# Swapping side chains in a nanobody against a Microcystis excisionase family protein

The target was an excisionase family protein from Microcystis.

Target sequence: MEQLTATDWKTTKQIAENLGISRYKVLEWIRSGVFQSGVHYRNISFDKNRPTYRFDLEKINQLFEG

Starting nanobody, numbered sequentially along the chain: QVQLVESGGGLVQAGGSLRLSCAASERGATILRMGWFRQAPGKEREFVAAITVPTGTTDYADSVKGRFTISRDNNKNTISLQMNSLKPEDTAVYYCAAESVSRRGGGYELRYHWGQGTQVTVSS

Here is the predicted structure of the unmutated complex.
Amino acid sequence: MEQLTATDWKTTKQIAENLGISRYKVLEWIRSGVFQSGVHYRNISFDKNRPTYRFDLEKINQLFEG
Amino acid sequence: QVQLVESGGGLVQAGGSLRLSCAASERGATILRMGWFRQAPGKEREFVAAITVPTGTTDYADSVKGRFTISRDNNKNTISLQMNSLKPEDTAVYYCAAESVSRRGGGYELRYHWGQGTQVTVSS
């Protein structure tokens, strides 16, 4: 039997809840570079003024656990 | 546990330079950002500079841009603040700070850590 794993992308609300932190801190970590585009999150919006972020929880766990 | 040890403060003439250092030790936590804050007598503590540990991205208060440089050495546990073109207004106690996360139950605990501070005095 073959197992396939796909990334379970989280919204900003979902990742904040999972990590136990505020949504403002999630966004601050994007702005400050703690979370890296293409690694921990991606922006799926075509509107540059209204980003829509999706987060990779597994990559964030790897970052926080060293 | 995260412990921060500062060094490098002192007395310097206006226009002079100083370099502050902060060594961090960590156990069971991951440091995400490190930086410096300062507090002059009778004033609120203010942000000076920070560096994001994973990427090396830096941020500065407007009042120090172009004069101060924060850096992290190849050992990610030490940061430095190079302070050039010092002014009497830079006189303050400078505190090293760190932001860390550690595993707690099903999530993470965010904590902030502070050093004891080092005095910088700039005479005119």

Every structure and outcome here is a model's prediction, untested at the bench.

## Step 1: P54A and L110G

Two nanobody side chains were trimmed together. Pro54 in CDR2 had rested on the target's Leu63, and Leu110 in CDR3 on its Lys25. The variant was predicted to bind more weakly, so the starting design remained the parent, the best design so far and the basis for the next swaps.

Ala54 only grazed Leu63, Gly110 held no lasting contact, and the binder's Thr30 stopped packing against target Phe64. Lost nonpolar contact probably explained the drop, though neither swap could be blamed alone.

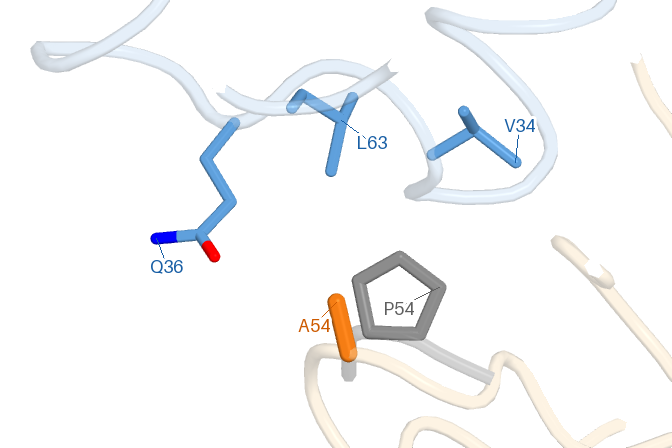
P54A, with the old side chain in gray, the new one in orange, and target Val34, Gln36 and Leu63 in blue. These views use one predicted model apiece and draw its polar contacts as dashes; the text counts only contacts that most of the models share.

## Step 2: G107N and Y112D

In CDR3, Gly107 had brushed target Asn18 and Leu19, while Tyr112 hydrogen-bonded to target Lys25. Predicted binding was reduced, and the parent was kept.

The model could not place this variant reliably, leaving no new contacts to read. An aspartate near a lysine looks attractive on paper, but it is much shorter than tyrosine and may not have reached.

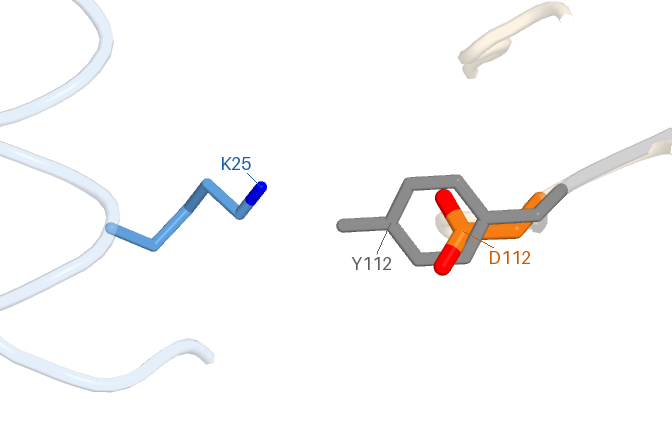
Y112D beside target Lys25.

## Step 3: L32I

Leu32 in CDR1 sat against a hydrophobic patch formed by the target's Trp29, Val34 and Phe64. With isoleucine there, the nanobody was less likely to bind, by the model, and the swap was dropped.

Ile32 touched the same residues, so the contacts alone did not explain the loss. Moving the branch closer to the backbone may have worsened the fit.

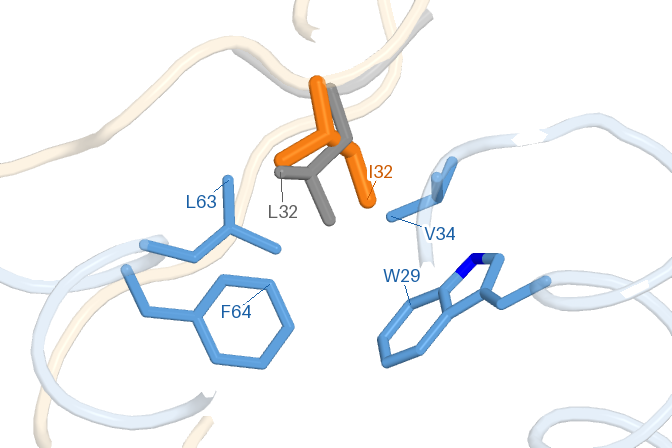
L32I among target Trp29, Val34, Leu63 and Phe64.

## Step 4: T30N and V101W

Thr30 in CDR1 had leaned on target Phe64 and hydrogen-bonded to its backbone, while Val101 in CDR3 touched target Trp29 and Phe64. Predicted binding was essentially unchanged, and the parent stayed.

Asn30 made no stable contact, and Trp101 lay against target Phe64 and Glu65. Nearby, the binder's Leu32 reached target Leu63 and its Arg33 gained a hydrogen bond to target Ser32, while its Thr52 and Glu99 lost hydrogen bonds. Gains and losses may have cancelled.

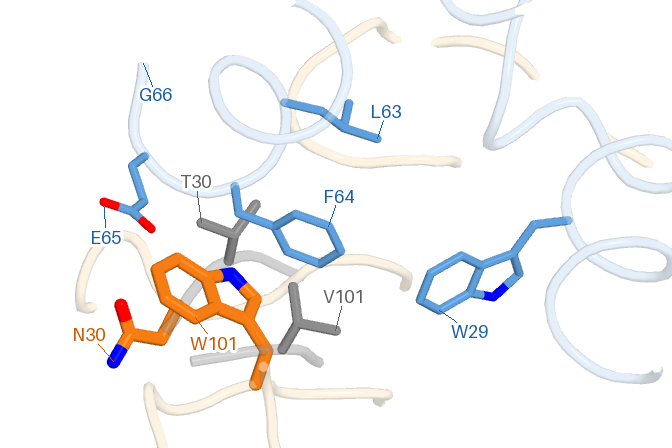
V101W and T30N with target Trp29, Leu63, Phe64 and Glu65.

## Step 5: L110V

This swap shortened the CDR3 leucine that lay against target Lys25. The variant was predicted to bind more tightly and became the parent.

Val110 settled against target Trp29 instead, and the binder's Glu99 stopped packing on that ring while keeping its hydrogen bond to it. An indole plausibly made a better partner for a small hydrophobic side chain than a flexible lysine did.

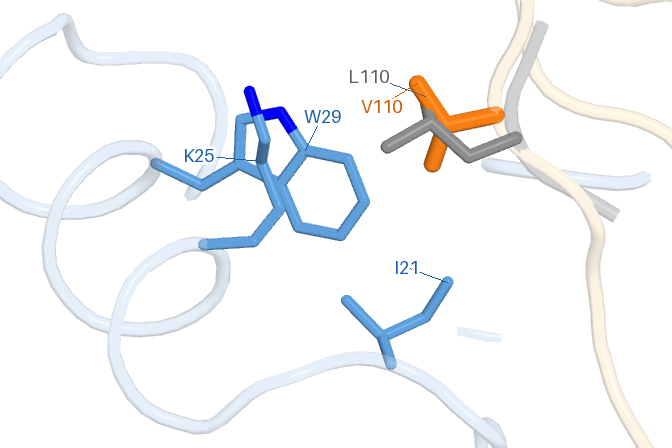
L110V near target Ile21, Lys25 and Trp29.

## Step 6: E99W

Glu99 in CDR3 formed a salt bridge with target Lys25 and a hydrogen bond with Trp29, although it also lay near the target's like-charged Glu28. Tryptophan here greatly reduced predicted binding and was not kept.

No dependable pose emerged. A bulky neutral ring cannot replace a salt bridge, and it may also have crowded this polar spot.

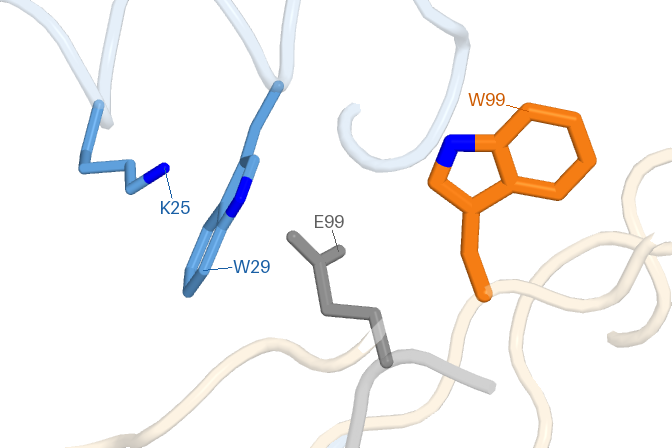
E99W with target Lys25 and Trp29.

## Step 7: G107V and Y112Q

The parent's Gly107 skimmed target Asn18 and Leu19, and its Tyr112 hydrogen-bonded to target Lys25. With both replaced, the nanobody was predicted to bind far more weakly, so the pair was discarded.

Val107 found no steady partner, and Gln112 scarcely reached Lys25. The binder's Tyr108 lost its backbone hydrogen bond to target Leu19, and Thr30 its packing on target Phe64. Glycine may have allowed a loop shape that valine resisted, but the missing tyrosine could have mattered as much.

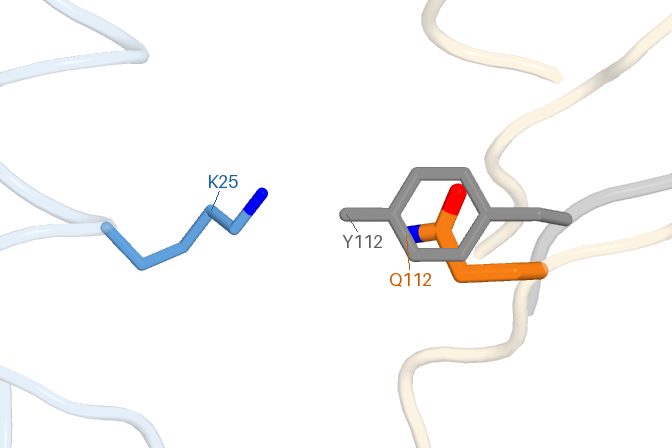
Y112Q next to target Lys25.

## Step 8: T30D and R103S

The binder's Thr30 had held target Phe64 through packing and a backbone hydrogen bond, and Arg103 in CDR3 formed a salt bridge with target Glu65. By the model, the variant was much less likely to bind, and the parent stood.

Its position on the target was uncertain. Removing a positive charge and adding a negative one near Glu65 would probably be unfavorable on both counts.

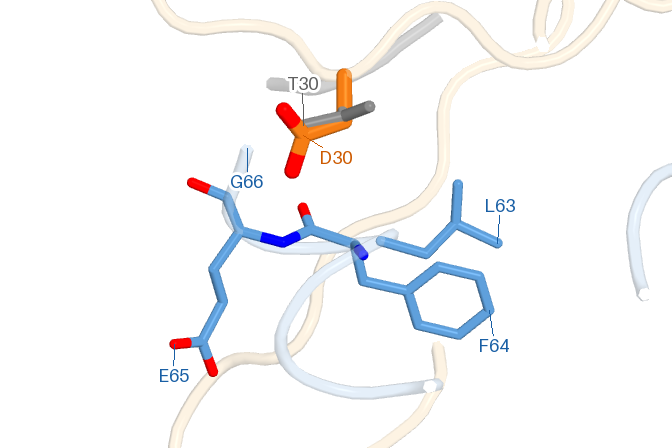
T30D, laid onto the parent's pose, with target Leu63, Phe64, Glu65 and Gly66.

## Step 9: Y108F

Tyr108 in CDR3 nestled against target Leu19, Phe64 and Glu65, paired backbone to backbone with Leu19, and hydrogen-bonded to Asn61 and Glu65. Removing its hydroxyl reduced predicted binding, so tyrosine stayed.

Phe108 preserved the packing and the backbone bond but lost the hydrogen bonds to Asn61 and Glu65. This fairly clean comparison suggested that the hydroxyl made a contribution of its own.

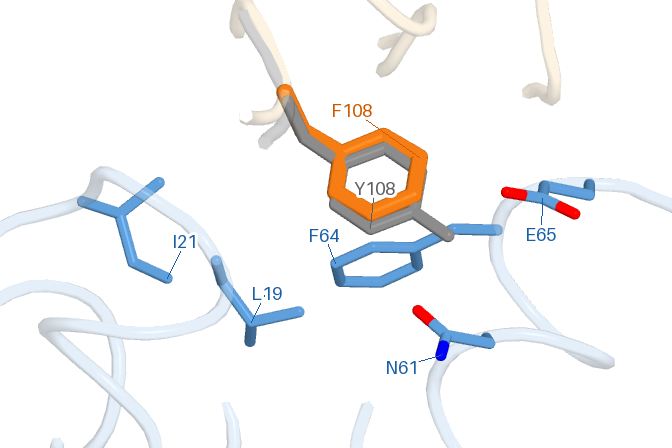
Y108F among target Leu19, Asn61, Phe64 and Glu65.

## Step 10: T55N and V101I

In this parent, Thr55 in CDR2 hydrogen-bonded to the backbone of target Gly33 and touched Gln36, while the binder's Val101 met target Phe64. The variant was predicted to bind about as tightly as before and was not adopted.

Asn55 kept the hydrogen bond but gave up Gln36, and Ile101 reached target Trp29 as well as Phe64. A little packing seemed to have been traded between sites.

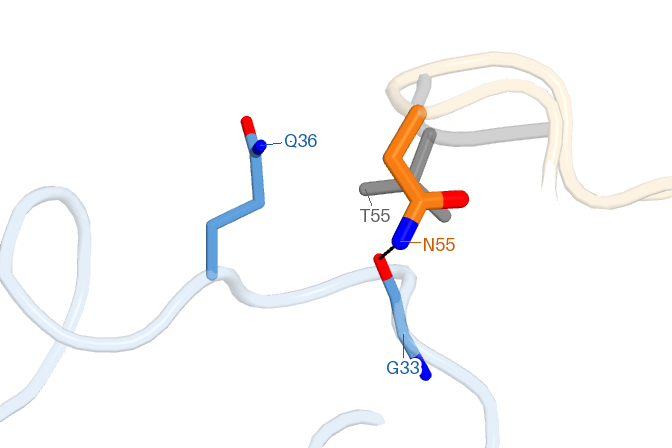
T55N beside target Gly33 and Gln36.

## Step 11: V101T

The binder's Val101, resting on target Phe64, was exchanged for a residue of nearly the same shape. Predicted binding was sharply reduced, and valine was retained.

Thr101 touched both target Trp29 and Phe64, so lost contact was not the explanation. More likely, burying a hydroxyl against aromatic rings was costly. That would fit the tolerance of tryptophan and isoleucine here, although each had come with a second swap.

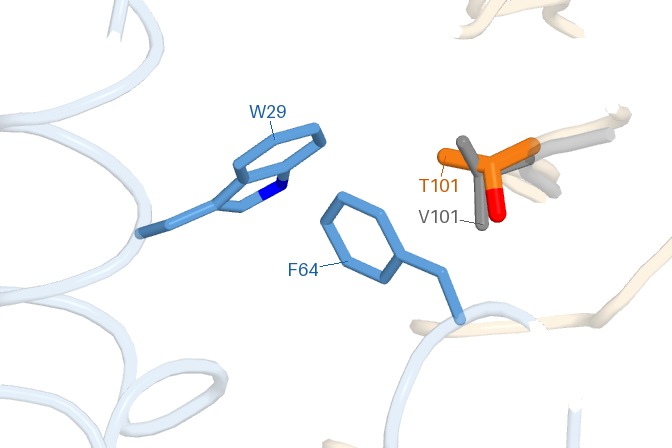
V101T with target Trp29 and Phe64.

## Step 12: L32M and Y112S

These swaps replaced the CDR1 leucine on target Trp29, Val34 and Phe64, and the CDR3 tyrosine bonded to target Lys25. The model made this nanobody far less likely to bind, and neither swap went forward.

There was no trustworthy pose to inspect. Serine was probably too short to reach Lys25, and flexible methionine may have fitted the patch less well, but their effects could not be separated.

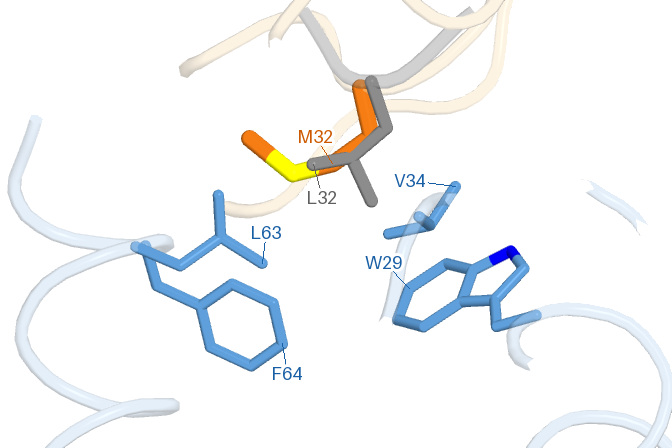
L32M with target Trp29, Val34, Leu63 and Phe64.

## Step 13: P54L

Pro54 in CDR2, lying against target Leu63, became leucine. This left predicted binding about the same, and the parent was unchanged.

Leu54 made only glancing contact with target Gln36 and Leu63. Apparently neither the proline ring nor its close packing was essential.

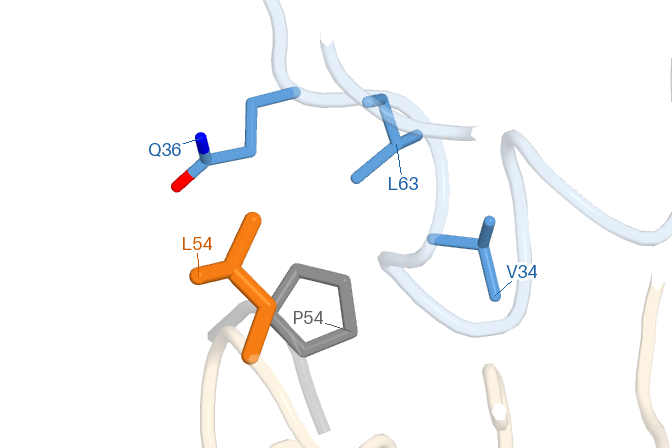
P54L near target Val34, Gln36 and Leu63.

## Step 14: R33Y and Y108F

Arg33 in CDR1 formed a salt bridge with target Glu28 and lay across Ser32 and Val34, near the like-charged Lys25. The binder's Tyr108 hydrogen-bonded to target Asn61 and Glu65. The double variant was predicted to bind much more weakly and was set aside.

The model found no convincing placement. Since Y108F alone had cost less in the same parent, R33Y probably added to the damage by removing the salt bridge.

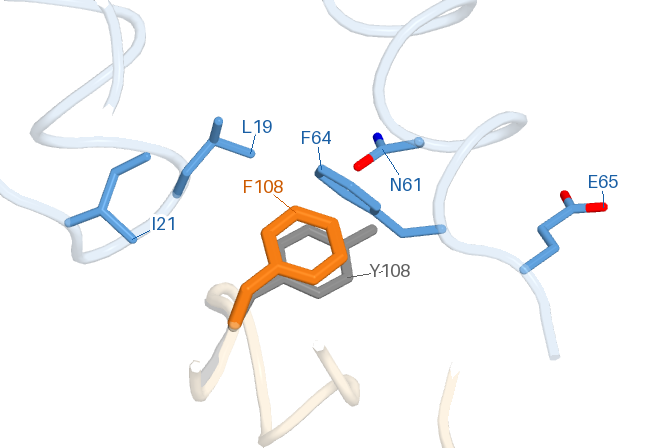
Y108F with target Leu19, Ile21, Asn61, Phe64 and Glu65.

## Step 15: L32I and Y108T

The binder's Leu32 and Tyr108 both touched target Phe64, the leucine also meeting Trp29 and Val34, and the tyrosine Leu19, Asn61 and Glu65. Predicted binding was greatly reduced, and both original residues stayed.

The complex could not be modelled with confidence. L32I had already been unfavorable alone, and threonine presumably lacked both the surface and the reach of tyrosine.

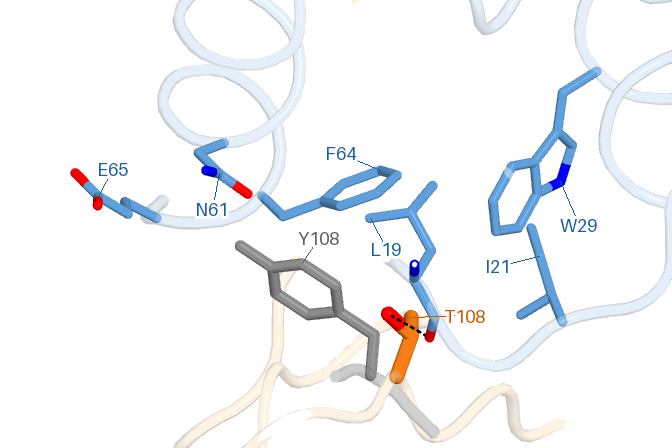
Y108T among target Leu19, Trp29, Asn61, Phe64 and Glu65.

## Step 16: P54N and T55I

In CDR2, Pro54 had touched target Leu63, while Thr55 touched target Gln36 and hydrogen-bonded to the Gly33 backbone. The variant was more likely to bind, by the model, and both swaps joined L110V in the parent.

Asn54 still met Leu63 and Ile55 still met Gln36. The bond to Gly33 disappeared, however, as did the one from the binder's Thr52 to the backbone of target Ser32. These contacts did not explain the gain.

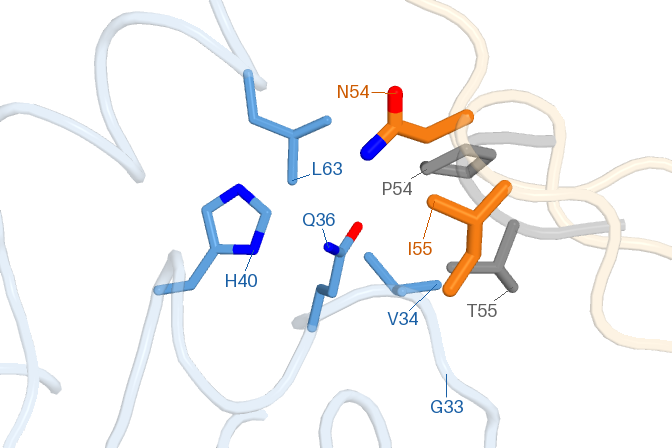
P54N and T55I with target Gly33, Val34, Gln36, His40 and Leu63.

## Step 17: T52A and I55S

Both swaps made CDR2 side chains smaller. Thr52 had rested on target Gly33 and Val34, and the newly introduced Ile55 on target Gln36. Predicted binding improved, and this variant became the parent.

Ala52 kept the same partners, and Ser55 restored the hydrogen bond to the Gly33 backbone while still touching Gln36. The binder's Asn54 now hydrogen-bonded to Gln36, and its Thr57 reached target Ser32. Together, the smaller residues may have let the loop settle closer.

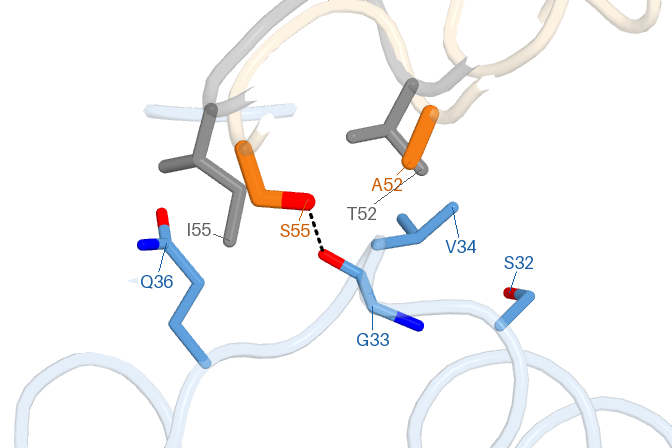
T52A and I55S alongside target Ser32, Gly33, Val34 and Gln36.

## Step 18: E99K

This swap reversed the charge of the binder's Glu99, which paired with target Lys25 and hydrogen-bonded to Trp29, close to Glu28. The nanobody was predicted to bind far more weakly, and glutamate was kept.

No reliable pose was obtained. Lysine might have suited Glu28, but it would also have faced Lys25. Taken with E99W, the result suggested that the glutamate's bonds outweighed any repulsion from Glu28.

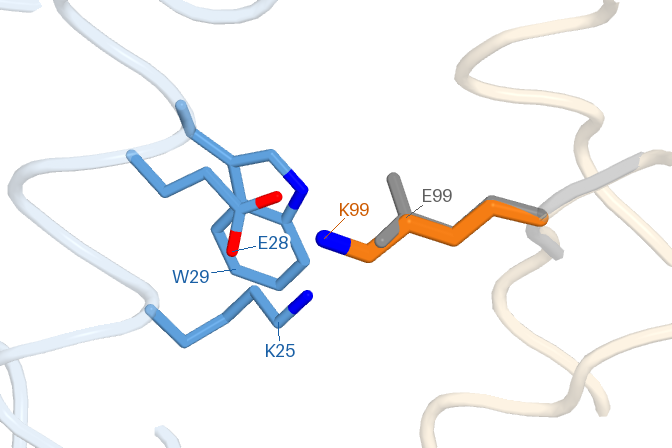
E99K, laid onto the parent's pose, with target Lys25, Glu28 and Trp29.

## The design carrying T52A, P54N, T55S and L110V

The best design overall came from step 17. It was predicted to bind much more tightly than the starting nanobody, and its interface was modelled with confidence.

Final sequence: QVQLVESGGGLVQAGGSLRLSCAASERGATILRMGWFRQAPGKEREFVAAIAVNSGTTDYADSVKGRFTISRDNNKNTISLQMNSLKPEDTAVYYCAAESVSRRGGGYEVRYHWGQGTQVTVSS

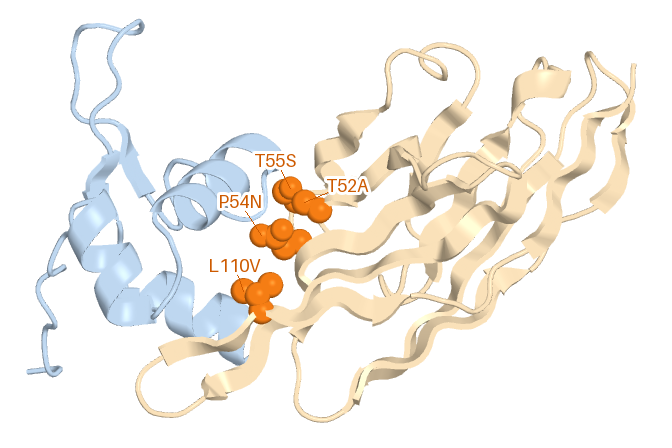
The whole final complex, with the target in pale blue, the binder in pale orange, and side chains that differ from the start as orange spheres.

## What this target wants from a binder

The predictions favored nonpolar side chains over the target's Trp29, Val34 and Phe64: leucine at binder position 32, a hydrophobic residue at 101, and valine at 110. Beside these, they favored tyrosine at 108, with its ring on target Leu19 and Phe64 and its hydroxyl bonded to Asn61 and Glu65.

Around that core, the model preferred matched charges, pairing the binder's Arg33, Glu99 and Arg103 with the target's Glu28, Lys25 and Glu65, respectively. The evidence was strongest for Glu99, since the arginines, like the binder's Gly107 and Tyr112, were only changed alongside other swaps. CDR2 offered the most room for change, and did best with Ala52, Asn54 and Ser55 along the target's stretch from Ser32 to Gln36.

The predictions argued against isoleucine at binder position 32, threonine at 101, removing the hydroxyl at 108, and breaking the salt bridges. Even swaps that looked conservative were predicted to be costly in the hydrophobic core.